Designing a minibinder against CopZ

An asparagine flanked by a cysteine and a methionine sits in a loop of the target, the copper resistance protein CopZ from Pseudomonadota. An 84-residue helical minibinder is placed against this loop and its surroundings. Every structure and binding outcome described here is computed, and none comes from an experiment.

Target sequence: MHNRLIIAMLASVLLTACGEQDSQHAASVPTPHAITRDAIGYYCNMIVVDHLGPKGQVHISGRDEPVWFTSVRDTIVFTMLPEEPKNIAAIYVNDMGHSNWERPGADTWIDARKAWYVVGSNKVGGMGAPEAVPFAEKTDAASFAERHGGHVVAFTHVPRDYVLNDASQSMHAGMQEGTDMPMHNGHGAEEVTK

Starting binder: MTPDEFRALSEADQRDYLFDYQADRMEENADRLERNHAGSPEGRRLLRRARRSARDFKDRGFVLTERQLAAMAEFALREMEAAQ

A model of the two together, with the target as the first chain:
Amino acid sequence: MHNRLIIAMLASVLLTACGEQDSQHAASVPTPHAITRDAIGYYCNMIVVDHLGPKGQVHISGRDEPVWFTSVRDTIVFTMLPEEPKNIAAIYVNDMGHSNWERPGADTWIDARKAWYVVGSNKVGGMGAPEAVPFAEKTDAASFAERHGGHVVAFTHVPRDYVLNDASQSMHAGMQEGTDMPMHNGHGAEEVTK
Amino acid sequence: MTPDEFRALSEADQRDYLFDYQADRMEENADRLERNHAGSPEGRRLLRRARRSARDFKDRGFVLTERQLAAMAEFALREMEAAQ
């Protein structure tokens, strides 16, 4: 008699404890936003979806809308320049293992910091610059590099000189004059444009 | 305009077309931003950027590289092809 009542009460306690585990939810990290024609490229000042290749979005802490980029190159440049905001909550780029170069899929956003990149390929991104082509899977990146050239690196190993010093796209010099004032190759001197 | 007509333009006339095309496109985008997003600080910021961009294209205020001009042309040509 007494032992049966004790067993029933213990079973009730166990059910209560199990229910408490169901409350966990996603982290507070901002999720990728849908890209629309309202997205204007931070560096290019053009409609981001008008241009080919993978895109980028950077979420700044305390802002409701991401900073948009026509290319992954520009997205990575933003993370490298000391004058740009450093309170970054998330960075997303299109996984090109599951996307169309002409129109990246709306559901292909991946964490840029965990992605694999092909650098030095023959693929040209938004605004005509050489690209760091992102992939969720290293094997997809390797297959792309076999077809298009280049080599696979992690986010932290994307070469600074590759994204900053390419002749066509010095970000801050270019924003003032459109100079792609490359010191690429160490020659100095070809002021390609003014 | 057709792709063949665009390709037959001189380089200067192609450039003029591309600047006007981008100015018109950015003004349309600014009008959409004003209707849909002007109620928030971020929406107003985006609207101001769109209006400035449109004005700069209209006034030839941007200095663009040959690669950037080629990318603008590629986009315009794709749009012309799609319109046929």

In the starting model, binder helix 2 lies along target R37, D38, I40 and I47. Helix 3 and the loop after it meet the asparagine, target N45, while helix 4 reaches target D50, L52, M127 and D166. This design serves as the current lead until a variant improves on it.

Consider N29V/L46R in the binder. Does it raise, lower or preserve predicted binding? It lowers it. In the current lead, N29 on helix 2 hydrogen bonds to the backbone of target R37 and rests against target I47, while L46 on helix 3 grazes target I40. The variant cannot be placed reliably, so its contacts offer no explanation and neither edit can be blamed alone.

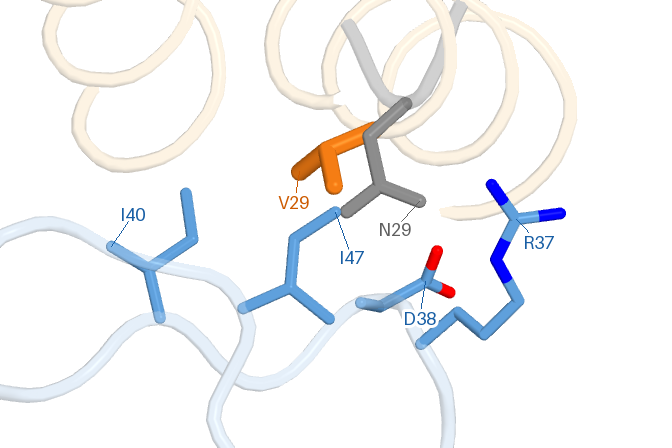
N29V laid onto the earlier pose near target R37, D38, I40 and I47, with the old side chain gray, the new one orange and target residues blue. Throughout, dashed lines are the polar contacts of just the one model drawn; the discussion ignores those that don't recur across predictions.

Is binding gained or reduced with E28M/R49K? Reduced, the prediction says. Binder E28 has no lasting contact, but R49 on helix 3 lies against target I40 and hydrogen bonds to target N45 and the backbone of G41 and Y42. The variant has no dependable pose. Lysine's single amine may be unable to replace arginine's several donor groups, although the edit at position 28 could also contribute.

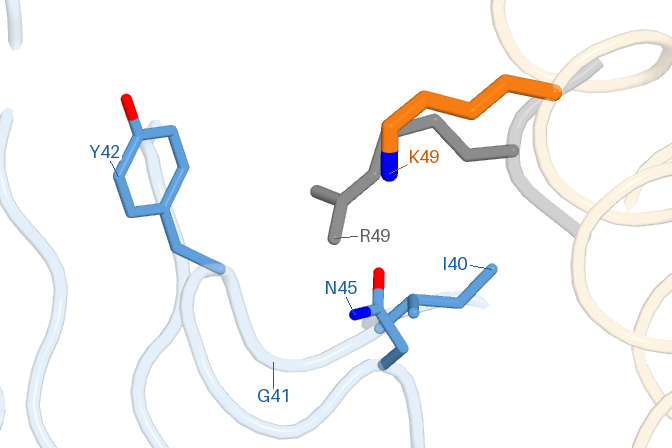
R49K laid onto the earlier pose, with target I40, G41, Y42 and N45.

Does E74R help or hurt? It hurts predicted binding badly. Binder E74 on helix 4 leans on target L52, and with arginine there no clear binding mode emerges. The charge reversal puts another positive group a turn from binder R78, which might disturb this part of the helix, but the L52 contact alone does not explain so large a loss.

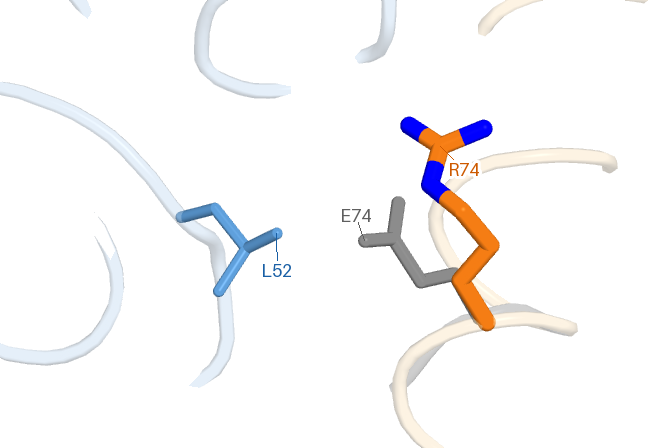
E74R laid onto the earlier pose beside target L52.

How does the M26F/E74D variant stack up against the current lead on predicted binding? Roughly level. Binder M26 nestles among target I40, M46 and I47, whereas F26 meets target C44 and M46 in a different pose. Binder position 74 trades target L52 for a salt bridge with R37, but also approaches the negative charge of target D50. Gains and losses plausibly cancel, and the starting design remains the current lead.

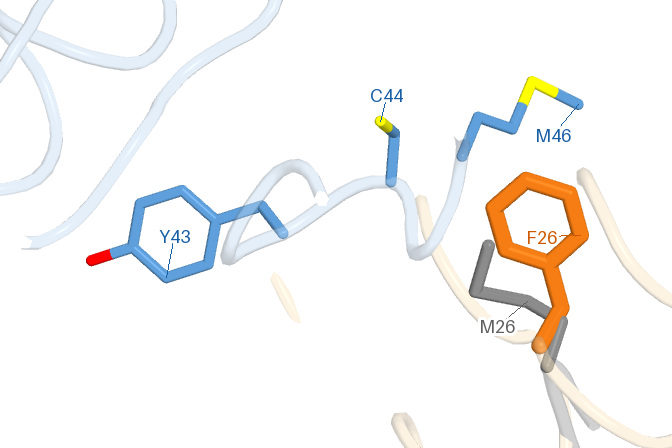
M26F with target Y43, C44 and M46, the old binder laid onto the new pose.

Is L33F worth making in the binder? Probably not, since binding is predicted to fall. L33 on helix 2 sits against target D38, and the phenylalanine variant finds no reliable placement. A rigid ring may be too bulky for a space that leucine fits, even though both side chains are hydrophobic.

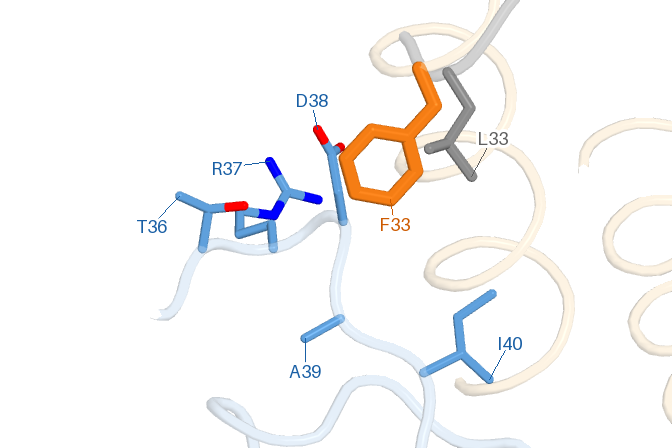
L33F laid onto the earlier pose, with target residues T36 through I40.

Does R49Q compromise recognition of the target? Yes, predicted recognition is severely compromised. This edit isolates the binder arginine that hydrogen bonds to target G41, Y42 and N45, and without it the complex has no trustworthy pose. Glutamine can donate hydrogen bonds, but it is shorter and neutral, so it probably cannot span the same acceptors.

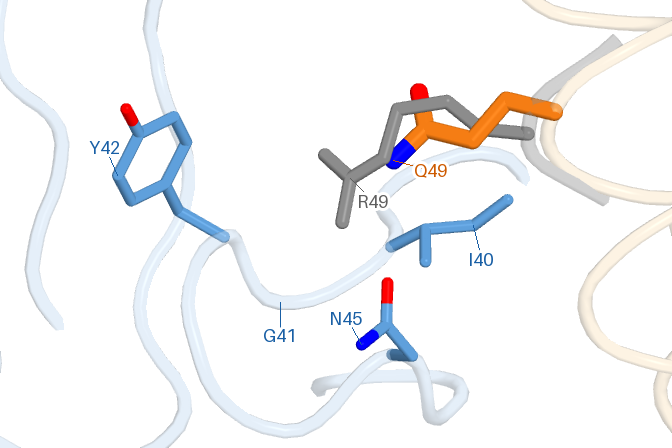
R49Q laid onto the earlier pose, with target I40, G41, Y42 and N45.

Consider R49E. Does it raise, lower or preserve binding? It lowers predicted binding sharply, again leaving the placement uncertain. Glutamate would present a negative charge to the target backbone oxygens that accept arginine's hydrogen bonds. Together, the lysine, glutamine and glutamate variants suggest that this loop needs arginine's reach and its flat array of donors.

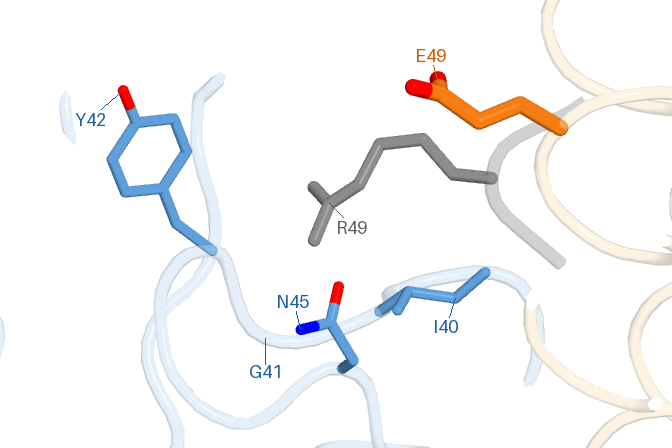
R49E laid onto the earlier pose, with target I40, G41, Y42 and N45.

Is binding gained or reduced with N29V/F57Y? Gained, and the predicted gain is large. Binder position 29 gives up its hydrogen bond to target R37, and the valine fits against target D38 and I47. On helix 3, F57 touches target M46, whereas Y57 lies against target N45 and hydrogen bonds to its backbone. The pose shifts, costing binder R49 and S53 their bonds to the backbone of target Y42 and N45, respectively, and binder R78 its contact with target L52.

Valine plausibly suits the nonpolar surface of target I47, while tyrosine keeps the ring and adds a hydroxyl. Neither edit is isolated, and N29V also appears in the unfavorable pairing with L46R, so the credit belongs to the pair. This variant becomes the current lead.

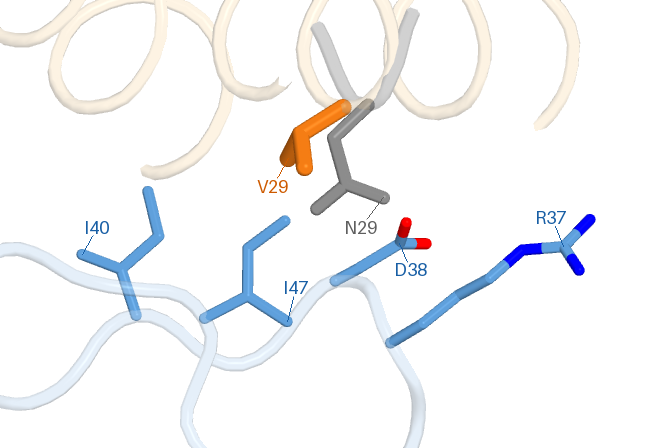
N29V with target R37, D38, I40 and I47.

Does E11P/L46R help or hurt? It helps predicted binding. Binder position 11 has no steady contact with either side chain. Binder L46 only brushes target E65, but R46 lies against it and forms a salt bridge as the pose shifts. That charge pairing is the likelier cause, though an indirect effect of proline is possible. L46R is also part of a loss on the starting design, so its value may depend on neighbors such as binder Y57 and the resulting pose. Both edits are carried forward.

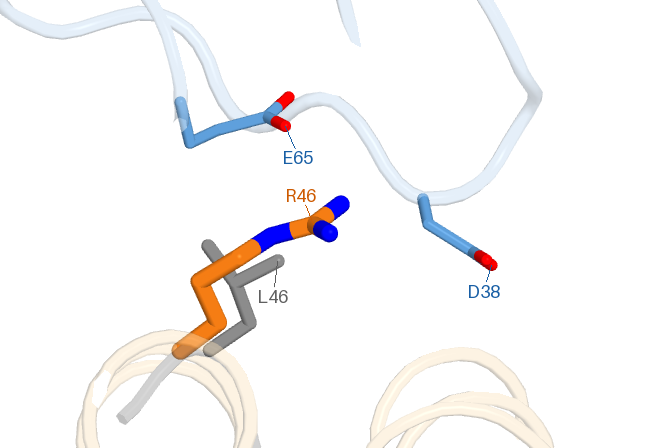
L46R with target D38 and E65.

How does the V29G/R46I variant stack up against the current lead? Far behind it in predicted binding, with no settled pose. Glycine removes the side chain that fits against target D38 and I47, and it tends to loosen helices. Isoleucine cannot form the salt bridge to target E65. Either loss could matter, and this variant does not separate them.

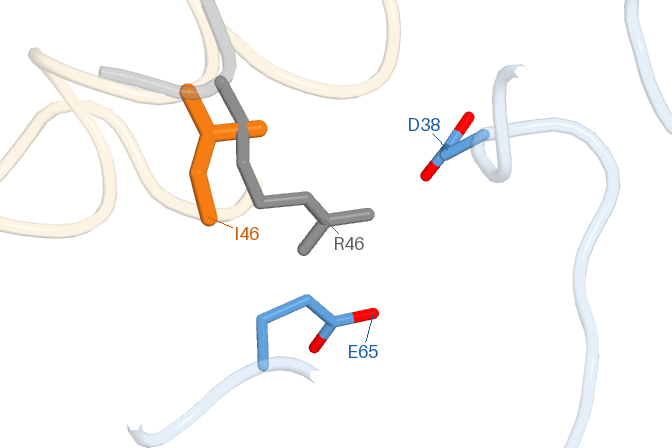
R46I laid onto the earlier pose, with target D38 and E65.

What about F62T for the binder: is it worth it? Probably not, as a steep fall in binding is predicted. F62, in the loop after helix 3, presses against target N45, which the smaller threonine scarcely reaches. Elsewhere, binder M26 gains contact with target I47 and binder S53 hydrogen bonds to N45, while binder R25 nears the like charge of target R37. The added contacts apparently cannot make up for losing the broad ring over N45.

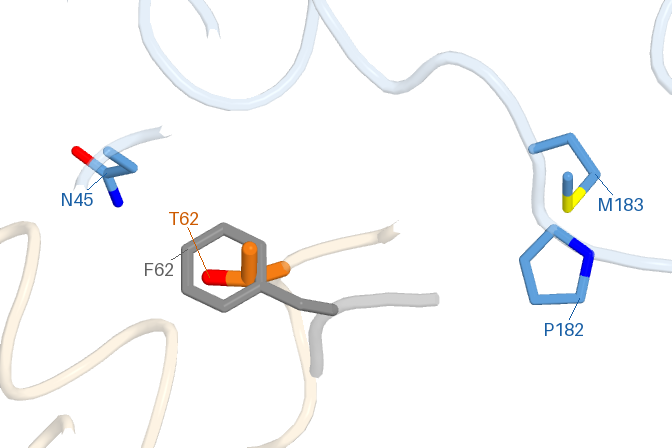
F62T with target N45, P182 and M183.

Does G61N/V63L compromise recognition of the target? No, predicted recognition is essentially unaffected. Binder G61 skims target M183, and binder V63 touches target G186 and H187 and makes backbone hydrogen bonds with them. Neither replacement keeps a steady contact, although binder S53 gains a hydrogen bond to target N45. The contacts near the target's C terminus therefore look dispensable. The edits are not kept.

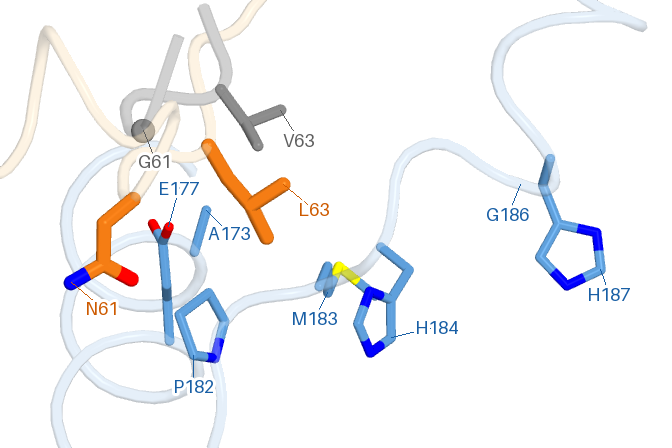
G61N and V63L with target residues including M183, H184, G186 and H187.

Consider V29A/E42D. Does it raise, lower or preserve predicted binding? It lowers it. The binder takes a different pose, with A29 against target I40, M46 and I47 in place of valine's contacts with D38 and I47. Binder E42 rests on target E65, but the shorter D42 has no regular partner. Trimming both side chains may remove support for the earlier pose, though their separate effects are unknown.

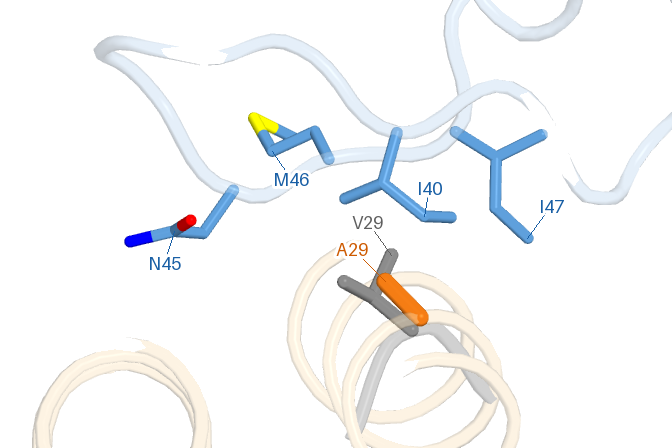
V29A with target I40, N45, M46 and I47, the old binder laid onto the new pose.

Is binding gained or reduced with R32Y/F75H? Greatly reduced, according to the prediction, and no reliable complex emerges. Binder R32 forms a salt bridge with target D38 and, despite their like charges, lies along target R37 and hydrogen bonds to its backbone. Binder F75 on helix 4 covers target D50. Tyrosine cannot supply the salt bridge and histidine offers a smaller, more polar ring, so both edits may contribute.

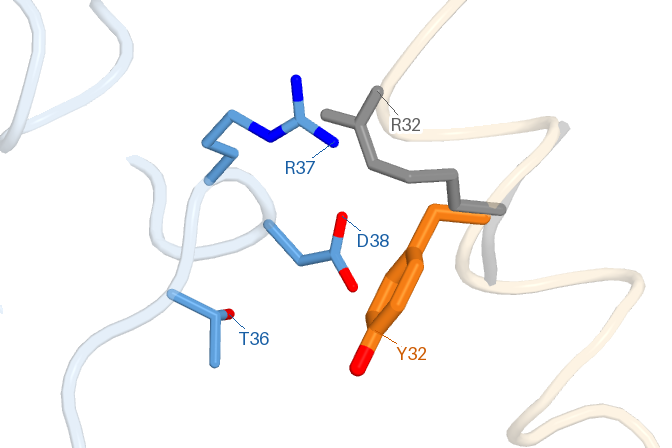
R32Y laid onto the earlier pose, with target T36, R37 and D38.

Does S53I help or hurt? It is predicted to help. In the current lead, S53 on helix 3 hardly reaches target N45, whereas isoleucine sits against it. The pose shifts, binder R49 recovers its hydrogen bond to the backbone of target Y42, and binder E42 gains one to the backbone of target D64. Filling the space beside N45 seems more useful than keeping a small hydroxyl there. This variant becomes the current lead.

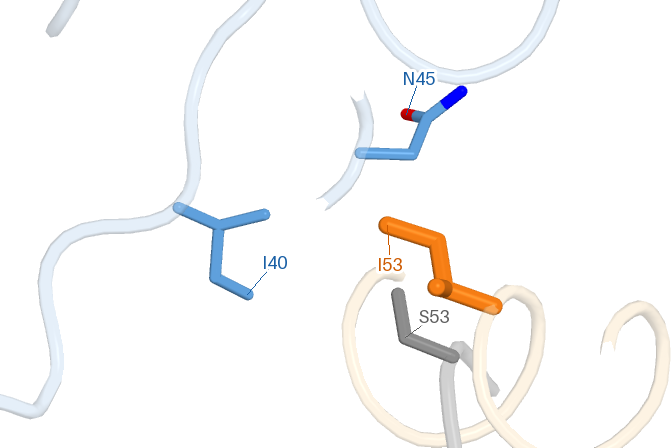
S53I with target I40 and N45.

How does the I53V/V63T variant stack up against the current lead? Roughly level in predicted binding. Binder V53 keeps isoleucine's contact with target N45, which suggests that a smaller branched, nonpolar side chain is enough. In this pose, binder position 63 has no persistent contact as either valine or threonine. The current lead stays.

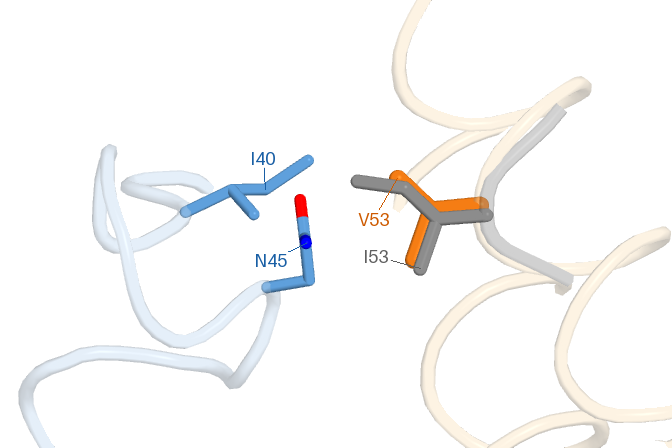
I53V with target I40 and N45.

Is R67K worth making? Not for binding, where little change is expected. R67 on binder helix 4 lies across target G128 and A129 and forms a salt bridge with target D166. Lysine loses the packing as the pose shifts but retains the salt bridge, so positive charge may be what counts here. The edit is not carried forward.

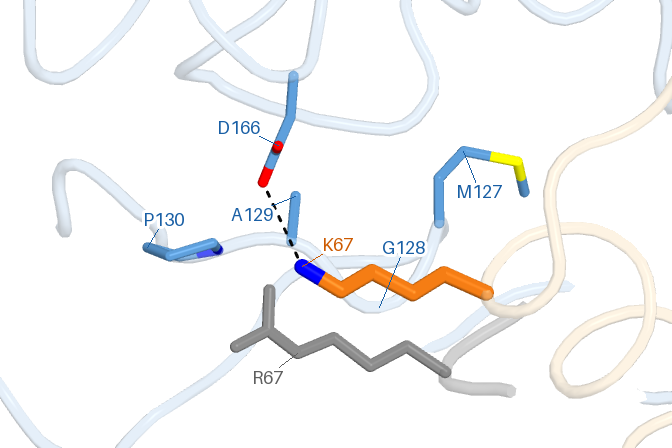
R67K with target M127, G128, A129, P130 and D166.

The best design overall carries E11P/N29V/L46R/S53I/F57Y. It is predicted to bind far better than the start, and its interface is modelled with confidence.

Final binder: MTPDEFRALSPADQRDYLFDYQADRMEEVADRLERNHAGSPEGRRRLRRARRIARDYKDRGFVLTERQLAAMAEFALREMEAAQ

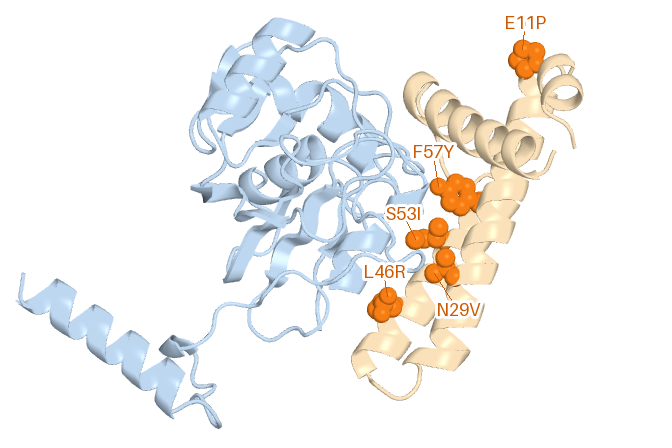
The whole final complex, with the target pale blue, the binder pale orange and the side chains that differ from the start as orange spheres.

The predictions favor a binder that surrounds target N45 and grips the nearby loop backbone. That calls for arginine at binder position 49, bonding to N45 and the backbone of target I40, G41 and Y42, along with a branched nonpolar side chain at binder position 53 and phenylalanine at 62. Binder Y57, bonding to the N45 backbone, is favored together with binder V29, which joins M26 on the target's hydrophobic patch of I40, M46 and I47.

Around this center, the favored designs meet target acids with positive charges: binder R32 with target D38, binder R46 with target E65, and arginine or lysine at binder position 67 with target D166. Binder positions 61 and 63 appear tolerant. The predictions argue against replacing binder R49, enlarging L33 to phenylalanine, shrinking F62 to threonine or reversing the charge of E74. They also disfavor the paired edits that trim V29 while altering E42 or R46, or that replace R32 and F75 together.